Reading a binding site residue by residue: a minibinder against a bacterial succinyltransferase

The most distinctive residue of this site is an aspartate in a loop, an acidic side chain sitting two positions before a proline. Around it the surface is mostly greasy or bare: valines and isoleucines along a strand, with glycines and prolines in the neighbouring loops. The target is 2,3,4,5-tetrahydropyridine-2,6-dicarboxylate N-succinyltransferase from an unclassified Acidobacteriota bacterium, an enzyme of lysine biosynthesis. A computer model supplies every structure here and also judges whether each change strengthens, weakens or preserves binding; nothing is measured.

Target sequence: MHLSAGSQIGGVLEPVGALPVIVEDDVLIGGNCGLYEGTVLKQRAMIGAGTILTGSTPLYDLVRGEVYRMEGDAPLVIPSDVVVVPGSRAIAAGQGKQWDISIYTPVIKYRDSKTGLSIRLEELLR

Starting minibinder sequence: PSPAERAMARSARVVERLYGEPVRYTLRGLEPEARMPEREVPATLTEEDGRYVVVFLIRPKPQ

Modelled complex:
């Protein structure tokens, strides 16, 4: 595991969701990231700078068109060999929609790419 | 059981479900002897404002 400056692992954001943080081998974590309770980072996942991962925040997989969530005691799983970066999702109702506001959410931008490795490392380590 | 013990127990159950076997662990700073159990997994108990989160570093099985 490589953890860059300004990044934090552990700490509690929600009292009732005190599930563990699990980090597998060869995970790379960019600067100013937060990895909080209820997240599992599978091997060789790469976390781009400024990414916040909690069990309560959905993870949007832009490669496969899927959304992953923590459910009960099943933590949010960040798959192996992916690159996660900060993203956002539009608020779909109420005042947020009226104001056209988006809210932060992490996204999987790349999967299983040999060609993108050097580019991904540069993005993560910045 | 204390809040810390509850957090450890819940966290150990999650690891057991995900990895298919019971986890044994040693907390940082609770190592009176140099010998570790064979299947022990490194764990760190983090605390903030009386709340606890366990961080596990786990080597996955070979594919």
């Amino acid at each position: 595991m490589h953890l860059s400056a300004g990044s934090q692992i552990g700490g509690v954001l929600e009292p009732v969701g005190a599930l563990p943080v699990i980090v597998e081998d060869d995970v790379l974590i960019g600067g100013n990231c937060g990895l909080y309770e209820g997240t599992v980072l599978k091997q060789r996942a790469m976390i781009g700078a400024g990414t916040i991962l909690t069990g309560s925040t959905p993870l949007y997989d832009l490669v496969r068109g899927e959304v992953y969530r923590m459910e009960g005691d099943a933590p949010l799983v960040i798959p192996s060999d992916v690159v996660v970066v900060p993203g956002s999702r539009a608020i779909a109702a109420g005042q947020g929609k009226q104001w056209d506001i988006s809210i932060y959410t992490p996204v999987i931008k790349y999967r299983d790419s040999k060609t993108g490795l050097s580019i991904r490392l540069e993005e993560l380590l910045r | 059981p204390s809040p810390a013990e509850r957090a450890m127990a819940r966290s150990a159950r999650v690891v057991e479900r995900l990895y298919g076997e019971p986890v044994r662990y040693t907390l940082r700073g609770l190592e009176p002897e140099a010998r570790m159990p064979e299947r022990e997994v490194p764990a760190t108990l983090t605390e903030e404002d009386g709340r606890y989160v366990v961080v596990f570093l786990i080597r996955p099985k070979p594919q």

The aspartate is Asp73 of the target, and the strand runs through target residues Val21 to Glu24. The binder has 63 residues; its first helix and its fourth strand, around residues 51 to 59, matter most below. The starting design has no well-defined modelled pose, so the first contacts cannot be read with confidence. Each variant is compared with the working design, the best so far.

The first variant carries Val14Ala, in the binder's first helix. What Val14 touches is unclear, since the starting pose is uncertain. The edit is predicted to be harmless, neither gaining nor losing noticeably, and the working design keeps Val14. Ala14 has no dependable pose either, so the contacts cannot say why the smaller side chain is tolerated.

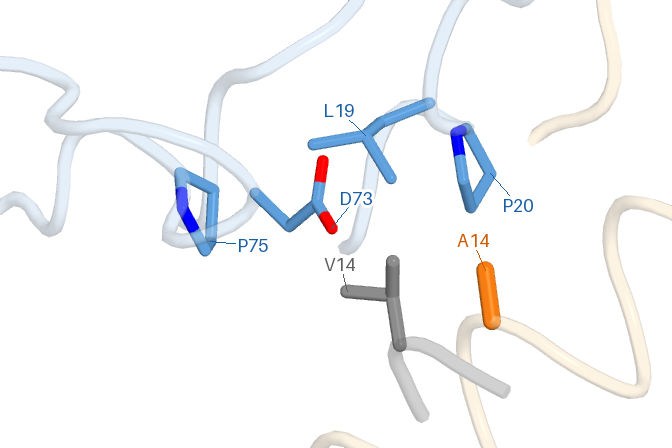
Close-up of Val14Ala, with the old side chain in gray, the new one in orange and target residues Leu19, Pro20, Asp73 and Pro75 in blue. Throughout, dashed lines are the polar contacts of just the one model drawn; the text goes by what most predictions agree on, which may be fewer bonds.

Next comes Tyr19Trp, near the end of the same helix. Tyr19's contacts are equally uncertain. This variant comes out behind in the prediction, and Tyr19 stays. Trp19 has no reliable pose; its larger ring system may fit less well, but that is only a guess.

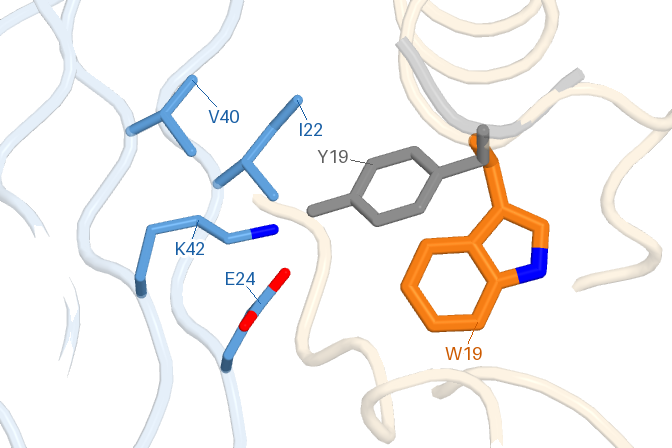
Close-up of Tyr19Trp, with target residues Ile22, Glu24, Val40 and Lys42.

Arg17Tyr exchanges a charged helix residue for an aromatic one. Again, no trustworthy contact can be assigned to the old side chain. Predicted affinity increases, and Tyr17 enters the working design. Yet Tyr17 makes no lasting contact with the target, so the interface does not explain the gain.

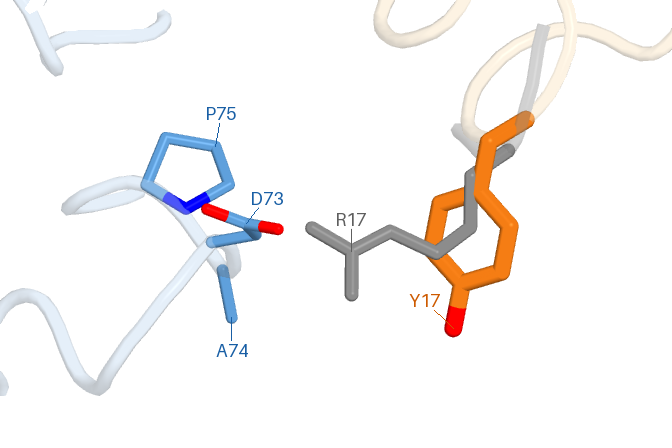
Close-up of Arg17Tyr, with target residues Asp73, Ala74 and Pro75.

The following variant has Arg10Glu, earlier in the helix. Arg10 rests against the target's Leu19 and forms a salt bridge with its Asp73. The modelled interface deteriorates, and Arg10 is retained. Glu10 has no clear pose; a likely reason is charge, since a glutamate would repel Asp73 where an arginine attracts it.

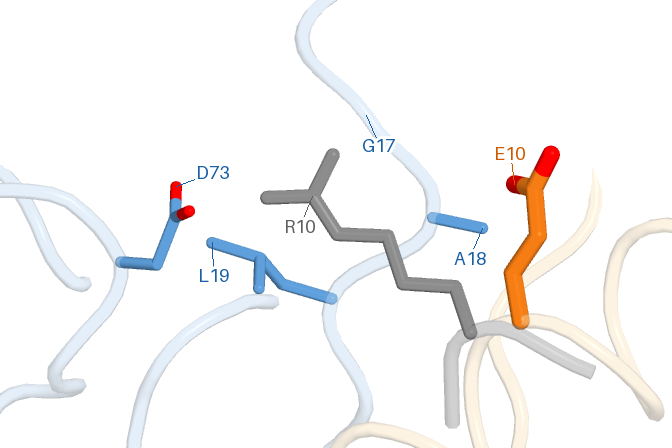
Close-up of Arg10Glu, with target residues Gly17, Ala18, Leu19 and Asp73.

Glu48Arg moves to the binder's third strand, where Glu48 only grazes the target's Gly11 and Val12. The edit is predicted to be harmful, so Glu48 remains. Arg48 is not placed with confidence, and such light contacts do not account for the loss.

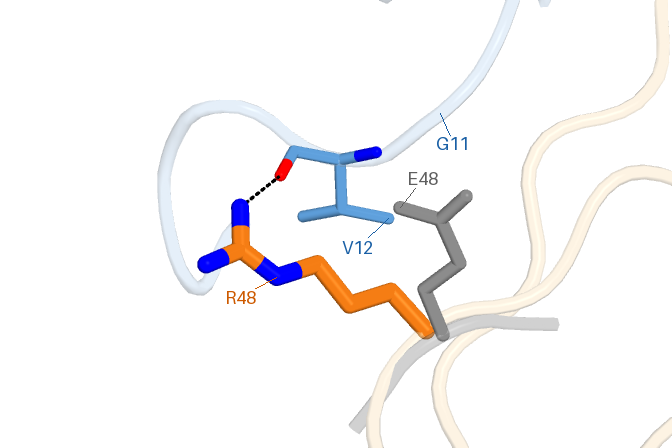
Close-up of Glu48Arg, with target residues Gly11 and Val12.

Two edits now arrive together: Pro42Glu in the third strand and Leu57Val in the fourth. Pro42 has no stable target contact, while Leu57 sits against the target's Met1 and Val23. The variant comes out far ahead in the prediction, and both edits join the working design. Glu42 still touches nothing steadily, and Val57 merely brushes Met1 and Val23. Elsewhere, Arg10 gains contact with Gly17, including a hydrogen bond to its backbone, while the binder's Pro60 loses Asp25 and Gln43. The contacts do not reveal which edit matters.

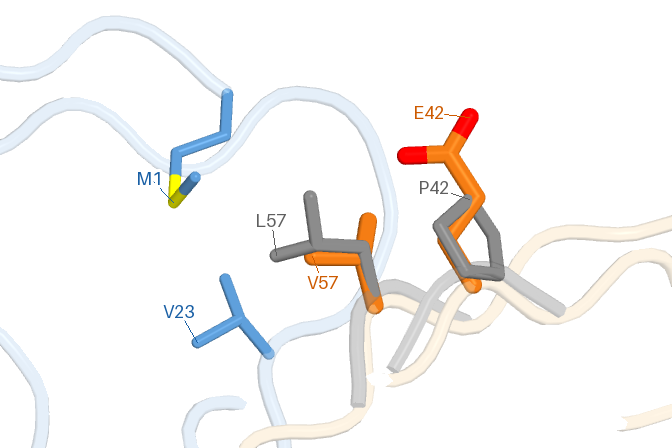
Close-up of Leu57Val and Pro42Glu, with target residues Met1 and Val23.

The next pair is Tyr52Gly and Val57Leu, both in the fourth strand. Tyr52 lightly meets the target's Val12 and Ala18; Val57 has its slight contact with Met1 and Val23. Predicted affinity decreases sharply, and neither edit is kept. Leu57 regains firmer contact with Met1 and Val23, and Gly52 keeps the same light touches. The loss therefore lies outside the listed contacts; glycine's flexibility in a strand is one possible cause.

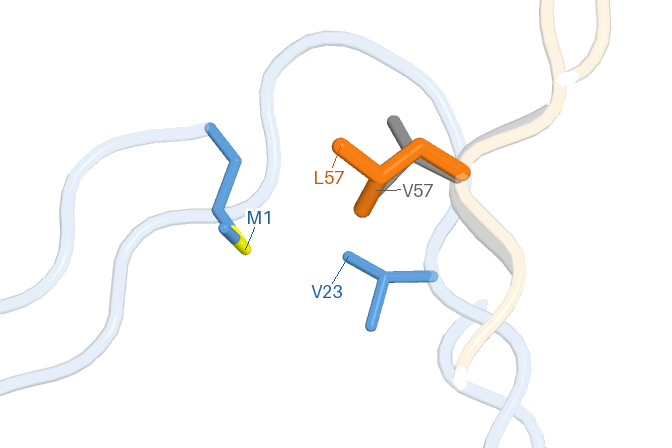
Close-up of Val57Leu, with target residues Met1 and Val23.

Leu18Ile and Val53Ile are tried together. Leu18, in the helix, lies against the target's Pro75, and Val53, in the fourth strand, against Gly11, Val12 and Glu37. The modelled interface deteriorates badly, leaving Leu18 and Val53 in place. Neither isoleucine has a dependable pose. Extra bulk at 53 may be part of the problem, but the pair cannot be separated.

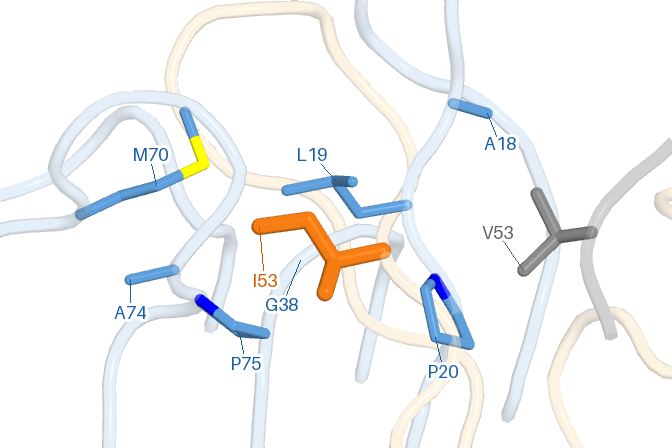
Close-up of Val53Ile, the variant laid onto the earlier design's pose, with target residues Ala18, Leu19, Pro20, Gly38, Met70, Ala74 and Pro75.

Phe56Tyr and Ile58Val probe the strand further along. Phe56 touches the target's Pro20 and Ile22, and its backbone hydrogen-bonds with the backbones of Val21 and Val23. Ile58 covers Ile22 and makes the same kind of bond with Val23 and Asp25. This variant falls far behind in the prediction, so Phe56 and Ile58 stay. The new residues have no clear pose. Tyrosine adds a polar group and valine removes bulk from a greasy contact, so either edit could contribute.

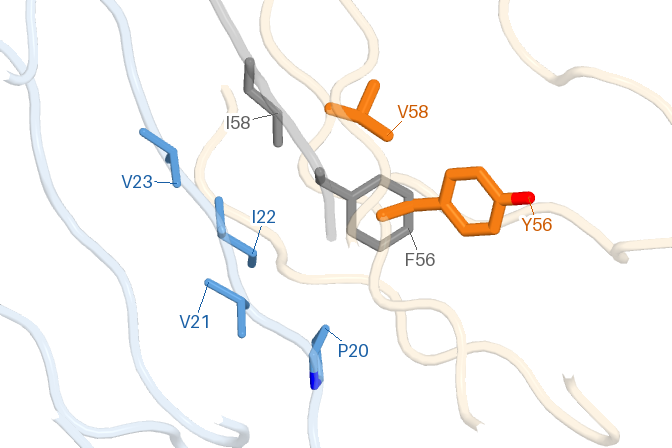
Close-up of Phe56Tyr and Ile58Val, the variant laid onto the earlier design's pose, with target residues Pro20, Val21, Ile22 and Val23.

Val54Ala shortens a side chain in that strand. Val54's listed contact is a backbone hydrogen bond with the target's Val21. The edit is predicted to be very harmful, and Val54 is retained. Ala54 has no reliable pose, and because the known contact is through the backbone, it does not explain why the side chain should matter.

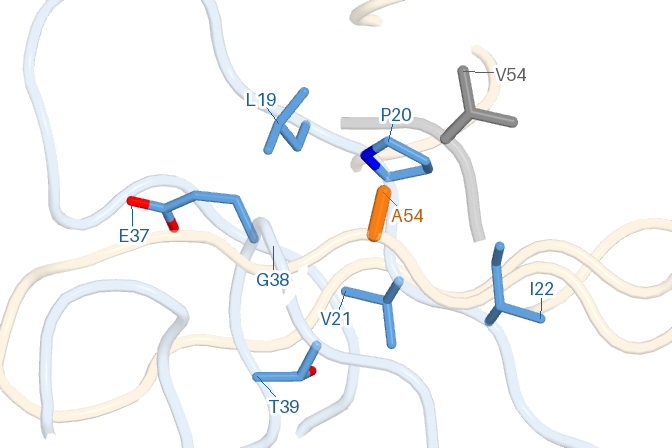
Close-up of Val54Ala, the variant laid onto the earlier design's pose, with target residues Leu19, Pro20, Val21, Ile22, Glu37, Gly38 and Thr39.

Val53Leu and Ile58Met come as a pair. Val53 meets the target's Gly11, Val12 and Glu37; Ile58 lies on Ile22 and bonds through its backbone with Val23 and Asp25. Predicted affinity drops by a large margin, and both edits are dropped. Leu53 now touches Gly10 and Glu37. Met58 keeps the backbone bond with Val23 but loses the one with Asp25, and it swaps Ile22 for Glu24. Trading a greasy neighbour for a charged one probably suits methionine poorly, though Leu53 may share the blame.

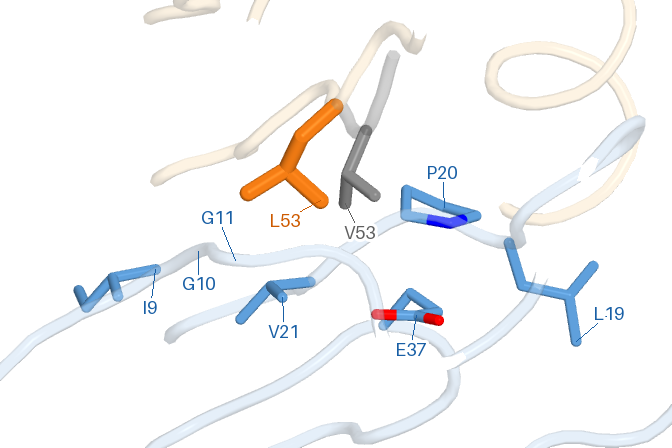
Close-up of Val53Leu, with target residues Ile9, Gly10, Gly11, Leu19, Pro20, Val21 and Glu37.

Arg10Phe returns to the helix. Arg10 touches the target's Gly17, hydrogen-bonds to its backbone and holds a salt bridge with Asp73. The variant comes out far behind in the prediction, and Arg10 stays. Phe10 has no well-defined pose; it has no charge to offer Asp73, which is the probable reason.

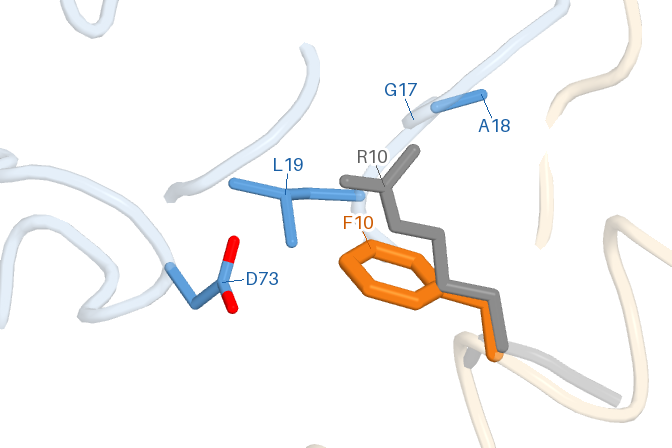
Close-up of Arg10Phe, with target residues Gly17, Ala18, Leu19 and Asp73.

Val57Tyr places a large aromatic residue where Val57 only skims the target's Met1 and Val23. Predicted affinity holds about level, so the working design keeps Val57. Tyr57 sits more firmly on Met1 and Val23, and the binder's Val53 also gains contact with Gly10. The extra contact seems to bring no net benefit here.

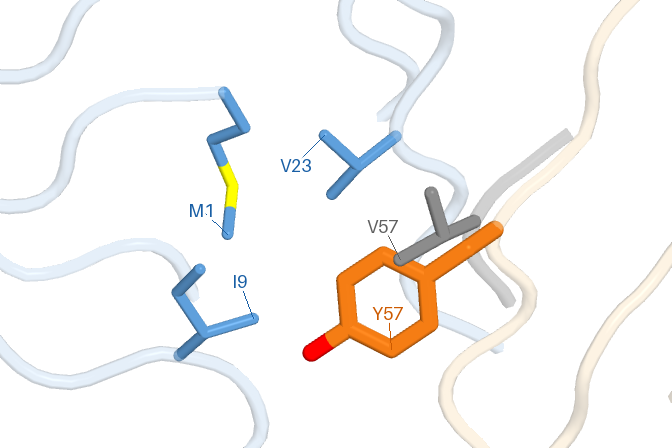
Close-up of Val57Tyr, with target residues Met1, Ile9 and Val23.

Arg10Gln and Ser11Ala alter neighbouring helix residues. Arg10 has its Gly17 contacts and its salt bridge with Asp73, while Ser11 lies against the target's Pro20. The pair is predicted to be strongly harmful, and neither edit is adopted. Both new residues lack a confident placement. Glutamine is polar but uncharged, so losing the salt bridge is a plausible cause, although Ser11Ala may add to it.

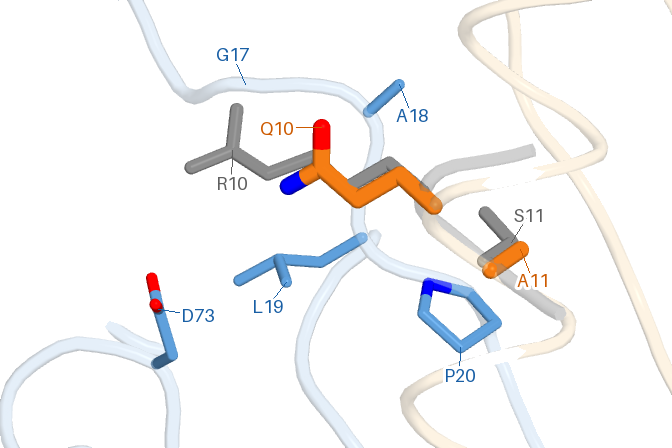
Close-up of Arg10Gln and Ser11Ala, with target residues Gly17, Ala18, Leu19, Pro20 and Asp73.

Tyr17Arg is combined with Val54Ala. Tyr17 has no lasting target contact, and Val54 has its backbone hydrogen bond with Val21. The modelled interface improves, and both edits enter the working design. Arg17 comes just within reach of Asp73, its opposite in charge, and Ala54 preserves the backbone bond, while Phe56 loses Ile22. Alanine at 54 fared very badly beside Tyr17, so its effect appears to depend on its surroundings; the share of each edit is unknown.

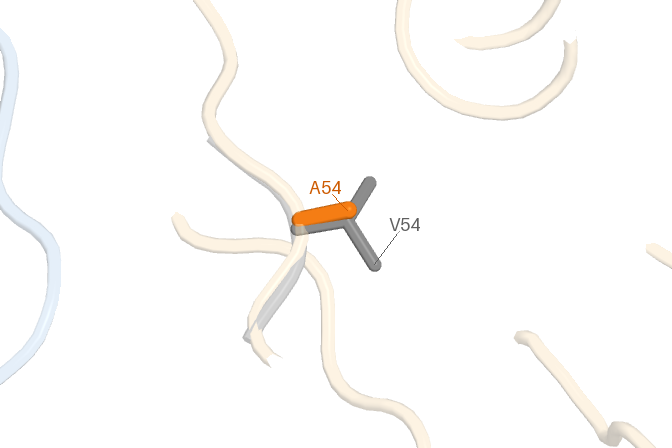
Close-up of Val54Ala, with no target residue close enough to be drawn.

Pro1Gln and Val53Asn change the binder's first residue and its fourth strand. Pro1 has no steady contact; Val53 touches the target's Val12 and Glu37. Together they are predicted to be neutral, and the working design remains as it was. Gln1 still finds no stable partner. Asn53 moves to Gly10 and Gly11 and hydrogen-bonds to the backbones of Gly11 and Leu19, which may offset the greasy contact it gives up.

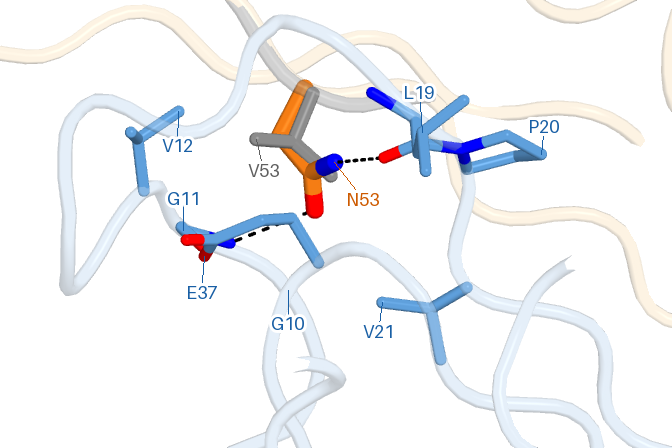
Close-up of Val53Asn, with target residues Gly10, Gly11, Val12, Leu19, Pro20, Val21 and Glu37.

The best design overall is therefore the one carrying Pro42Glu, Val54Ala and Leu57Val relative to the start, with arginine back at position 17.

Final minibinder sequence: PSPAERAMARSARVVERLYGEPVRYTLRGLEPEARMPEREVEATLTEEDGRYVAVFVIRPKPQ

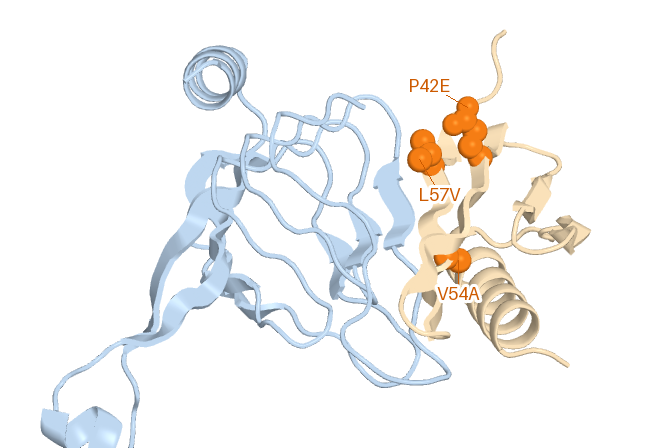
The whole final complex, with the target in pale blue, the binder in pale orange, and the side chains that differ from the start as orange spheres.

It is predicted to be far better than the start, and its modelled pose is now well defined. What do the predictions favor at this site? First, a positive charge facing Asp73. Arg10 supplies it, and glutamate, phenylalanine and glutamine all do worse there, the last tested only alongside Ser11Ala.

Second, a binder strand paired with the target's Val21 to Asp25. Residues 54, 56 and 58 bond through their backbones, while Phe56 covers Pro20 and Ile58 covers Ile22. Keep these two greasy and well sized; their replacements failed only in pairs, so the individual costs are uncertain. At 53, valine or asparagine looks acceptable, whereas isoleucine and leucine appear only in variants that do much worse. Position 57 tolerates valine or tyrosine, and more contact there is not a reliable gain.

Third, a helix face that fits the prolines and the strand. Leu18 meets Pro75, Val14 meets Pro20 and Pro75, and Val15 meets Ile22. Tyr19 touches Ile22 and hydrogen-bonds to Glu24; tryptophan is less favored there.

Avoid negative charge opposite Asp73, and be wary of arginine at 48 and of glycine at 52, though the latter was tested only with Val57Leu. Finally, retest edits when the background changes: alanine at 54 and the choice between tyrosine and arginine at 17 both look different in different company.